Engineer: The target is the biotin/lipoyl-binding protein from a Schekmanbacteria bacterium: MGYIAFHKDKEYKIDVKEVEGNKYLVELNGKKLEVDLVHSEHSLYSLIINGKSYEVNLTGRNGECSIHINGIHYSINVINEKKKAKIRRSSLEQAEGKQEIKSSMPGKVIKVLVKEGDEVNEGQGLLILEAMKMENEITSPKKGKVISIEVKEGETIEGDVKLLTIE

The starting design is a 64-residue minibinder: SNEYAFQLTKLDDGGYRLMGLARRKNKKSTATMVPDLYLDADADDDDIQDMYQAGRDLADELLN

The two are predicted to dock like this:
């Protein structure tokens, strides 16, 4: 599986294959390495690379890595190269004027927290929707006025349905 | 420690859409919606598993 690591703005291309439970074949910028890795405890790992042993203290999450080896600190960011361009995200674009509030998933309207004509602030709760057995709060993306409400408490809605409009 | 609920949907063009909710495990609070994630129709099983992981990572970022 391919990754890109960044250290001091330098880029390193990495491919990792598990061979056995503790053993990995690593390709780093085209150079092949055999790595034996064991998790000791907490943030401590033992690495063997080309017969040399290293004790590594690794902390961080989601690809942001703080690494200590032999008293030297490294700050490294790692991303999955394969997913860099494949996975797309939806984004909410802040828009002037009318904003239609929709739910992407079907659910049941548990509570409507506002009325038509109400002034609302950014982040203010508008309604509570039960989806996938969880109650989730739908909030306003901006300050504005509730122009219309298309749903009622107790109503079951389909996905991608307009719930209300803020202006 | 967060809780996640994801739903994978196959789109008309053969692609995939991942919808998700997340909340902190020790809370009775309402969940938050995770932004939708998409894959093209040429995605394989590994790509789909990676999309679930990306969804959890994004949810963790939103919840801190």

Analyst: Every structure and every effect on binding here is a computational prediction, not a measurement.

Engineer: Does D46E improve binding, or is it a liability?

Analyst: Neither; it's predicted to be neutral. The mutation lengthens an acidic side chain in the binder's helix and keeps its charge. Neither the start nor this candidate has a reliable placement on the target, so there are no contacts to compare. The start remains the running best.

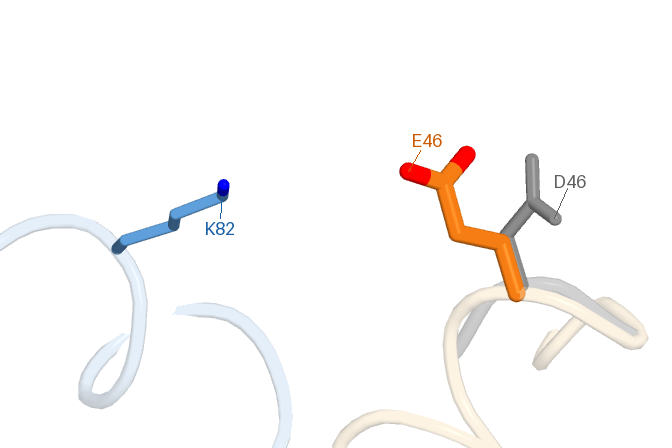
D46E is shown with target Lys82, with the old side chain in gray, the new one in orange and the target residue in blue. Here and below, any dashes link polar atoms that lie close in one sampled model; the discussion ignores those that don't recur across predictions.

Engineer: Should D57N be avoided?

Analyst: Not necessarily; predicted binding is about the same. Swapping this helix aspartate for an amide of similar size removes a charge, but the binder still finds no definite position. Asp57 stays.

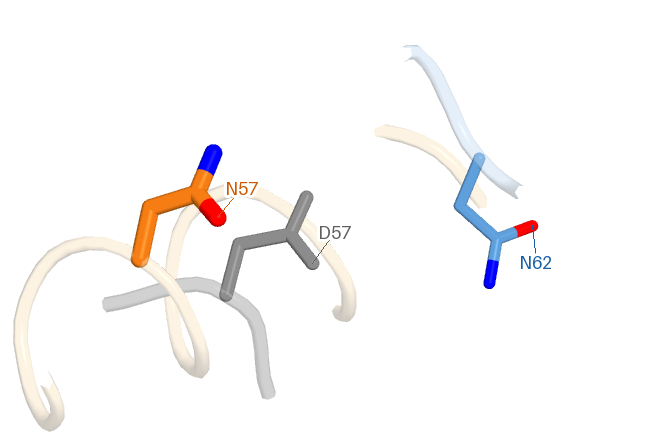
D57N is shown with target Asn62.

Engineer: Would R17I help or hurt the interaction with the target?

Analyst: Hurt, by prediction, so it is dropped. A long, positive side chain on the binder's second strand becomes a branched hydrophobic one. With the docking uncertain before and after, contacts can't explain the loss.

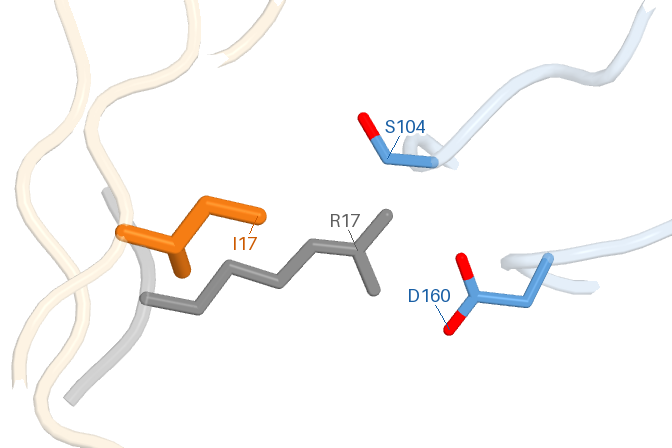
R17I is shown with target Ser104 and Asp160.

Engineer: Does the M51F candidate bind more tightly or more loosely than the running best?

Analyst: Neither; it's expected to bind about as well. A rigid aromatic ring replaces a flexible methionine in the helix without settling where the binder sits. Met51 stays.

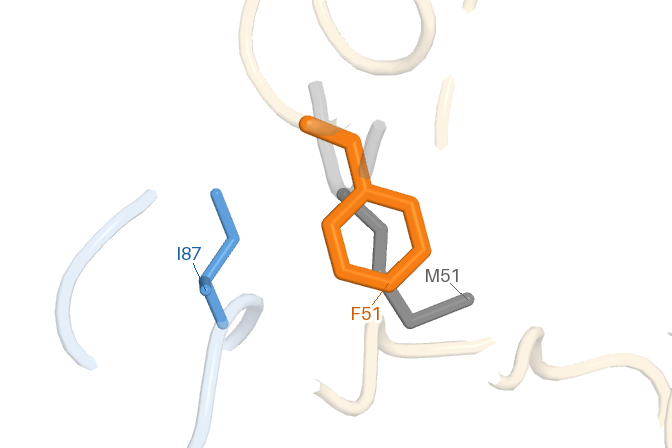
M51F is shown with target Ile87.

Engineer: Do A31Y and L39I together improve binding, or are they a liability?

Analyst: Neither; the pair is computed to be neutral. The binder's third strand gains a large aromatic side chain, and its fourth trades leucine for an isomer. No clear binding arrangement emerges, and neither mutation is kept.

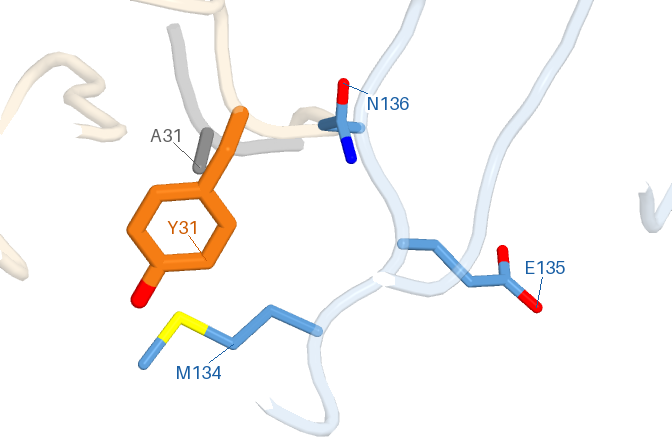
A31Y is shown with target Met134, Glu135 and Asn136.

Engineer: Should R17L be avoided?

Analyst: Not necessarily; it's neutral in the prediction, and the docking remains unresolved. Leucine removes the same charge that isoleucine does, so charge loss alone seems not to explain the R17I result. The start is still the running best.

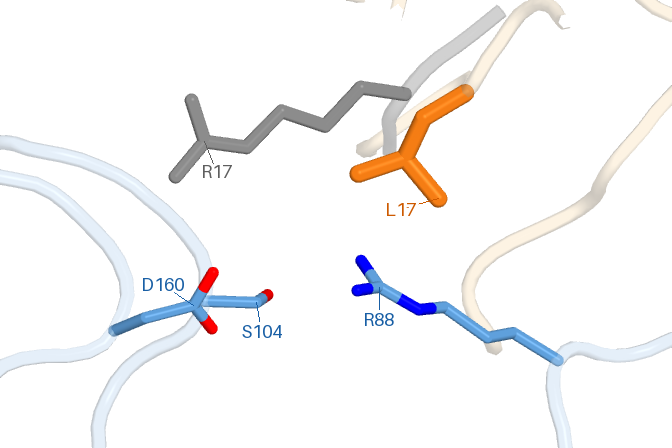
R17L is shown with target Arg88, Ser104 and Asp160.

Engineer: Would L21A with D57I help or hurt?

Analyst: Help, according to the prediction, and this becomes the running best. The binder now has a defined position. On its helix, Ile57 rests against target Phe6, Asn77 and Ile79, a largely hydrophobic patch that plausibly suits isoleucine better than aspartate. On its second strand, Ala21 just grazes target Met132, Met134 and Asn136, where a smaller side chain may allow a closer approach. The mutations arrive together, so neither can take the credit alone.

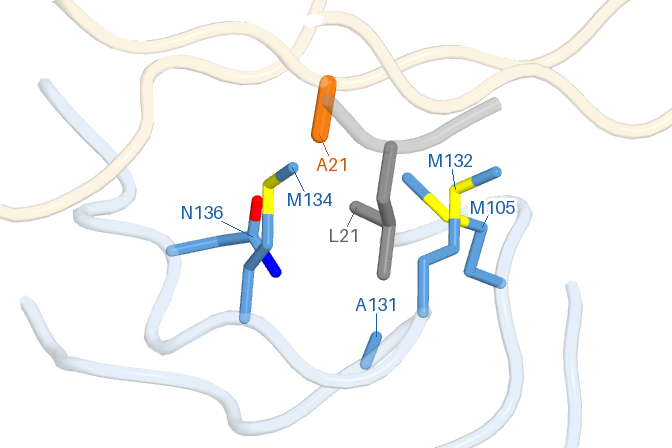
L21A is shown with target Met105, Met132, Met134 and Asn136.

Engineer: With P35G and I57D, is binding tighter or looser than in the running best?

Analyst: Far looser, as modelled, and both are discarded. In the running best, the binder's loop residue Pro35 leans on target Arg89, and its Ile57 covers the patch around target Phe6. The candidate has no dependable placement. Glycine may loosen the loop, and aspartate puts a charge by nonpolar groups, but their effects aren't separated here.

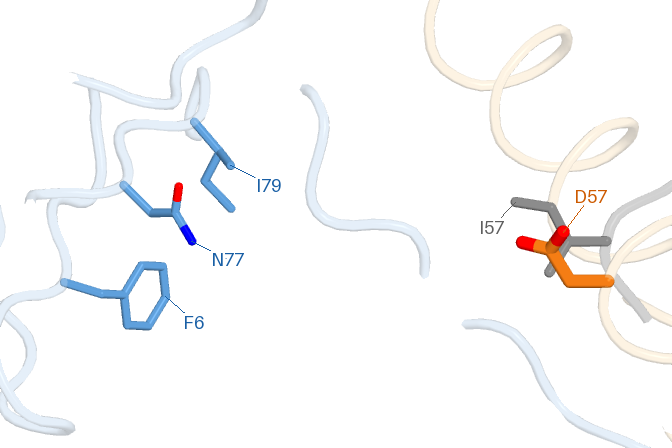
I57D is shown with target Phe6, Asn77 and Ile79.

Engineer: Do M19L and G20L improve binding, or are they a liability?

Analyst: They're a large predicted liability. On the binder's second strand, Met19 lies against target Ser104 and Met105, while Gly20 skims target Met105 and Met132. With two leucines there, the defined docking disappears. Branching at 19 or added bulk at 20 may spoil a close fit, and the running best stands.

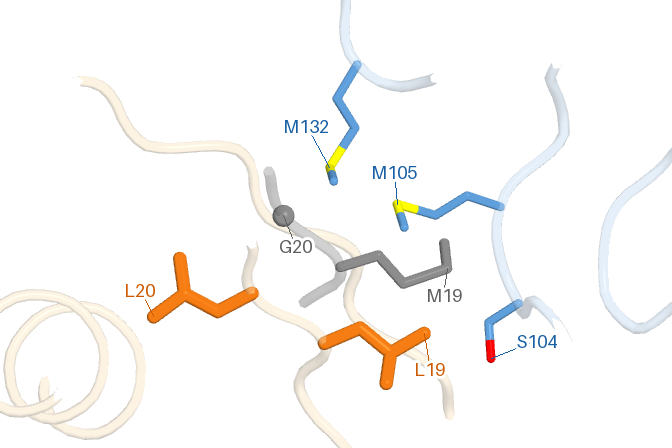
M19L and G20L are shown with target Ser104, Met105 and Met132.

Engineer: Should M19Y with R23Y be avoided?

Analyst: Yes, predicted binding drops sharply, so neither is kept. Tyrosines replace binder Met19 and Arg23, which lightly brushes target Met134, and the binder's position becomes uncertain. Both candidates that replace Met19 fare badly, suggesting that its flexible chain suits target Met105, although each carries another mutation.

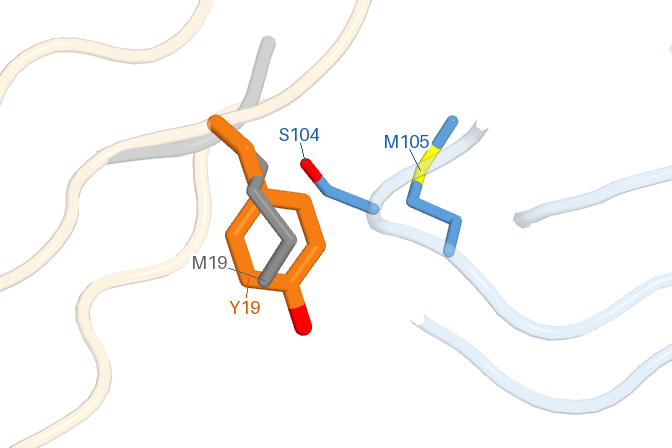
M19Y is shown with target Ser104 and Met105.

Engineer: Would D40E, D46W, A54V and L58Q together help or hurt?

Analyst: They're predicted to hurt, and the set is dropped. Beforehand, the binder's loop residue Asp40 forms a salt bridge with target Arg88. Along the binder's helix, Asp46 grazes target Lys83, Ala54 grazes target Ile87, and Leu58 sits against target Arg89. Afterwards no arrangement is trustworthy, so the loss can't be traced to one contact.

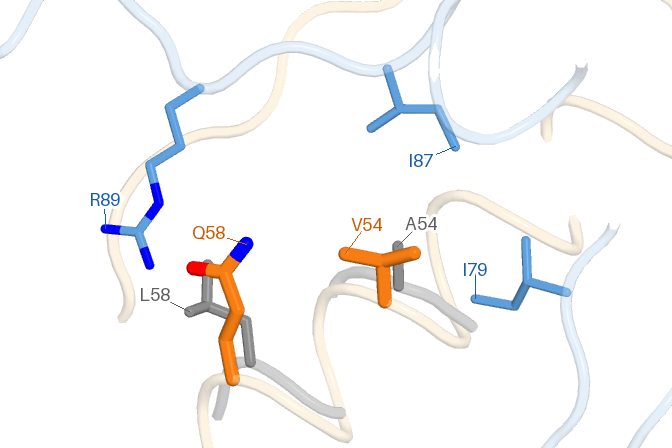
A54V and L58Q are shown with target Ile79, Ile87 and Arg89.

Engineer: Does L58G alone make binding tighter or looser?

Analyst: Looser, by prediction, so Leu58 stays. Glycine removes the side chain that meets target Arg89, and the binder loses its settled position. Arginine's hydrocarbon stem offers a surface for leucine, so lost packing is a plausible cause. Glycine may also weaken the helix.

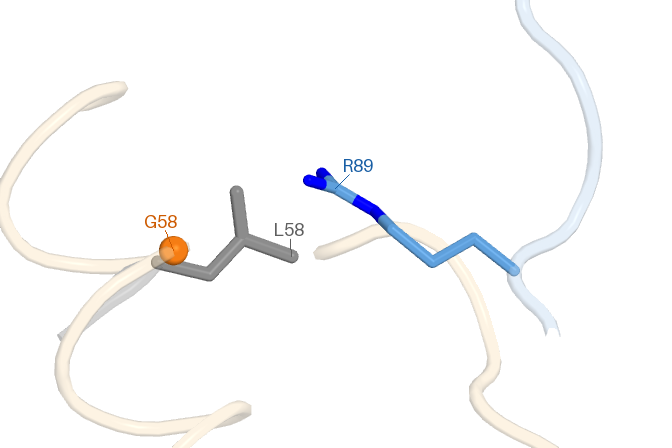
L58G is shown with target Arg89.

Engineer: Do R56L and I57D improve binding, or are they a liability?

Analyst: Neither; they're computed to be neutral, and the running best is unchanged. Binder Arg56 gives up its salt bridge with target Glu64, and neither new helix residue keeps a consistent contact. Binder Asn64 also loses a hydrogen bond to target Asp9. The contacts don't explain why this is tolerated, but the result cautions against calling Ile57 essential or blaming I57D alone for the drop alongside P35G.

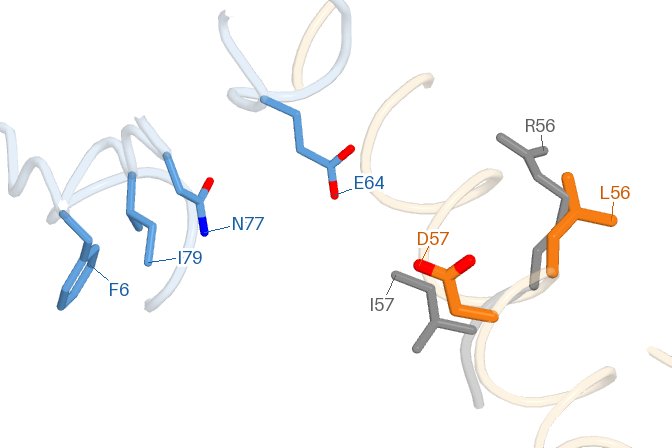
I57D and R56L are shown with target Phe6, Glu64, Asn77 and Ile79.

Engineer: Should D50A be avoided?

Analyst: No, it greatly boosts predicted binding and joins the running best. In the binder's helix, Asp50 forms a salt bridge with target Lys83. Ala50 still lies against that lysine, while binder Asp47 takes over the bridge and binder Gln49 gains contact with target Asn62. Alanine favors helices and may let this one seat better, with a nearby acid still pairing the charge. A residue can make a salt bridge and yet be worth replacing.

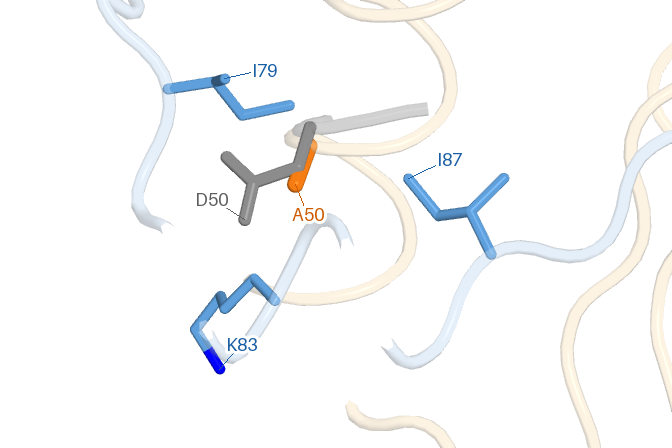
D50A is shown with target Ile79, Lys83 and Ile87.

Engineer: Would M33A with A54E help or hurt?

Analyst: Hurt badly, in the prediction, so both are dropped. Met33, on the binder's third strand, nestles among target Met105, Asn136 and Ile138, whereas Ala33 hardly reaches target Glu137 and Ile138. In the helix, Glu54 gains a salt bridge with target Lys84 and lies against target Ile87. Binder Arg17, Thr30 and Ile57 also gain packing. Losing methionine's hydrophobic bulk may outweigh all that, though Glu54 could carry its own cost.

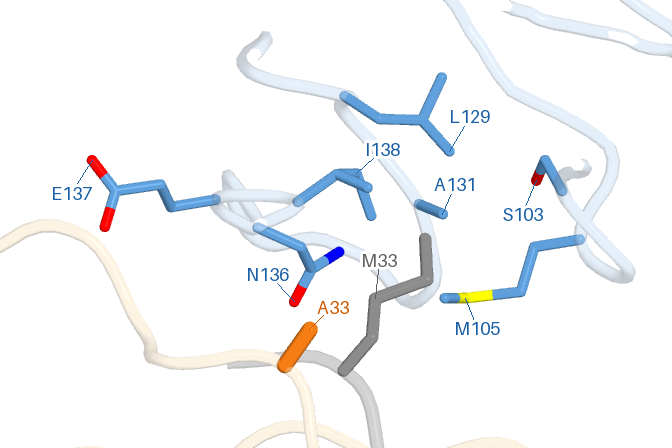
M33A is shown with target Met105, Leu129, Asn136, Glu137 and Ile138.

Engineer: Does the candidate with Y4M and M33R bind more tightly or more loosely than the running best?

Analyst: More loosely, as computed, and it is set aside. Position 4, on the binder's first strand, only brushes target Met134 either way. Binder Arg33 keeps contact with target Met105 and hydrogen-bonds to target Ser104, but gives up target Asn136 and Ile138. Binder Ala5 and Gln49 also lose their packing against target Met134 and Asn62, respectively. A charged group seems a poor substitute for methionine in this mostly nonpolar spot, though M33R isn't isolated.

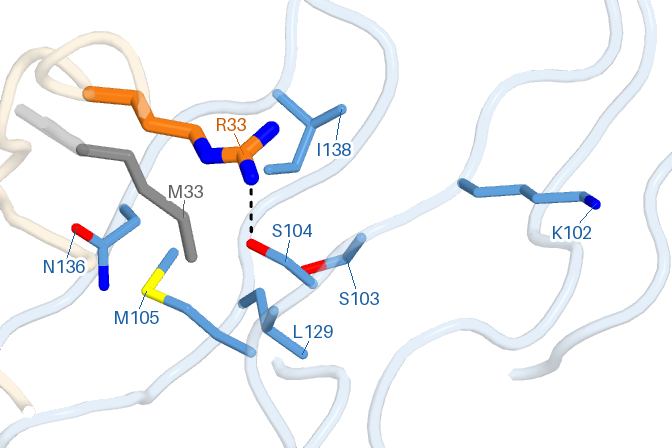
M33R is shown with target Ser104, Met105, Asn136 and Ile138.

Engineer: Do F6W, T30R, D46E and Q53L improve binding, or are they a liability?

Analyst: They improve predicted binding, and all four enter the running best. In a binder loop, Thr30 makes only glancing contacts, whereas Arg30 lies along target Ile128 and Glu135 and forms a salt bridge with the latter. In the helix, Leu53 gives up glutamine's hydrogen bonds to the backbone of target Asn62 and Val78, but extends its packing from target Gly63 and Ile79 to Glu64 and Asn77 as well.

Binder Trp6, on the first strand, still just skims target Met132, and binder Glu46 still rests on target Lys83. Elsewhere, binder Arg23 and Ile57 gain packing against target Met134 and Ile79, respectively, while binder Ala5 and Gln49 lose theirs against target Met134 and Asn62. Arg30 and Leu53 change their contacts most, but the gain belongs to the set.

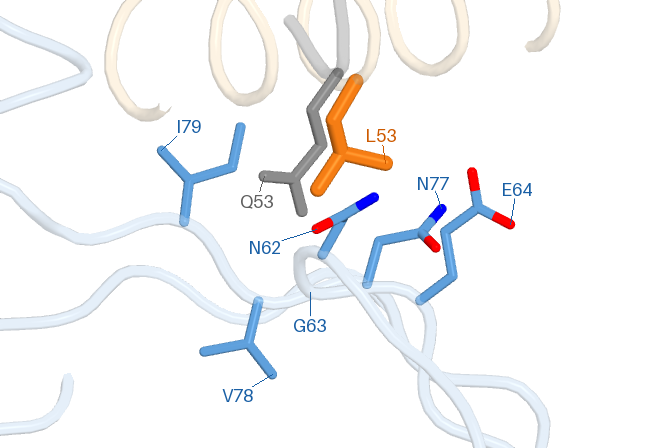
Q53L is shown with target Asn62, Gly63, Glu64, Asn77, Val78 and Ile79.

Engineer: Should A31R with I57V be avoided?

Analyst: Yes, predicted binding drops, and neither is kept. On the third strand, Arg31 retains alanine's backbone hydrogen bonds to target Glu135 and Glu137, and adds hydrogen bonds to target Asn136 and the backbone of target Ala131 and Met132. The shorter binder Val57 keeps target Phe6 and Asn77 but no longer reaches Ile79. That lost packing, or the cost of drawing arginine out of water, may outweigh the new bonds.

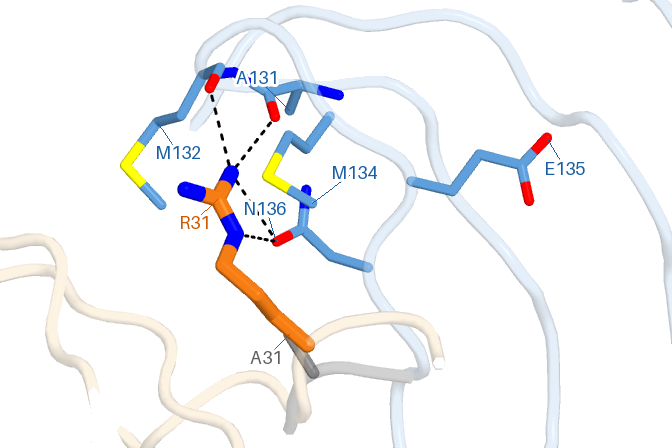
A31R is shown with target Ala131, Met132, Met134, Glu135 and Asn136.

Engineer: Would M33E, D36N, D40Y and I57F help or hurt?

Analyst: Hurt severely, by prediction, so the running best stands. The binder no longer docks in a definite way. Glu33 brings a charge where methionine meets target Met105, Leu129 and Ile138. Asn36 alters a loop residue that hydrogen-bonds to target Ser90 and Ser104, Tyr40 removes the acid paired with target Arg88, and Phe57 adds bulk by target Phe6. Any of these could contribute.

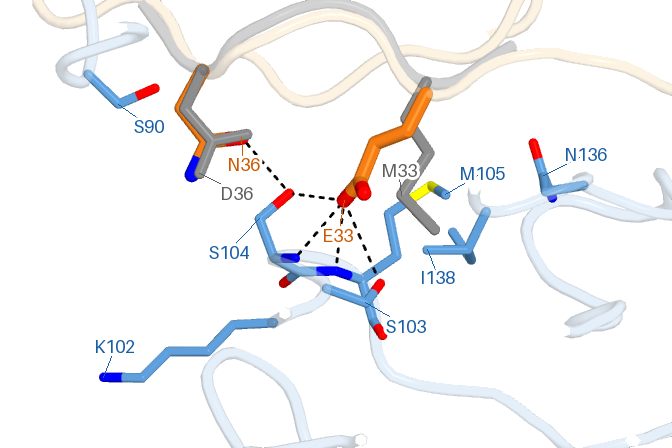
M33E and D36N are shown with target Ser90, Ser104, Met105, Asn136 and Ile138.

Engineer: Which design is best overall?

Analyst: The one carrying F6W, L21A, T30R, D46E, D50A, Q53L and D57I. It has a confidently modelled interface and is predicted to bind far better than the start: SNEYAWQLTKLDDGGYRLMGAARRKNKKSRATMVPDLYLDADADDEDIQAMYLAGRILADELLN

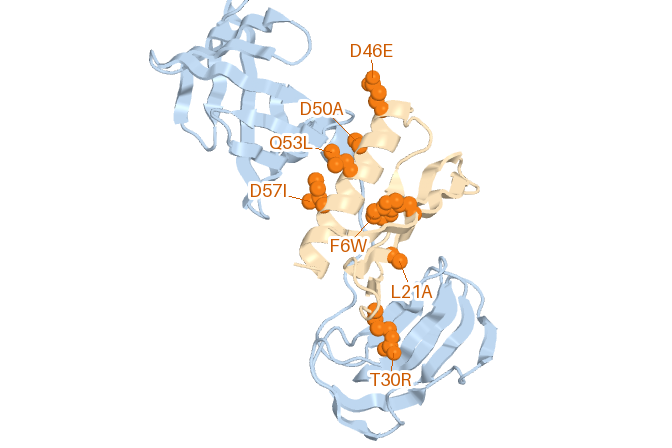
The whole final complex is shown with the target in pale blue, the binder in pale orange and the side chains that differ from the start as orange spheres.

Engineer: What does this target want from a binder?

Analyst: The predictions favor a strand that pairs with the backbone of target Glu135 and Glu137, here through a small Ala31. Flexible hydrophobic side chains sit nearby: binder Met33 against target Met105, Leu129 and Ile138, and binder Met19 against target Ser104 and Met105. Binder Arg30 and Arg17 supply positive charges for target Glu135 and Asp160, respectively.

Along the binder's helix, they favor nonpolar Leu53 and Ile57 over target Asn77 and Ile79, Leu58 against target Arg89, and alanine at 50, the clearest single gain. The target's basic stretch is met by acids, with binder Asp44 and Asp47 at target Lys83, Asp47 also at target Lys86, and Asp40 at target Arg88. Binder Asp36 and Tyr38 add backbone hydrogen bonds to target Ser90 and Arg88.

The predictions disfavor aspartate at binder position 50 and glycine at 58. Less certainly, because those mutations come in groups, they disfavor replacing Met19, Pro35 or Asp40, and shrinking or charging Met33. Extra hydrogen bonds and salt bridges tend not to pay when they come with a loss of hydrophobic packing.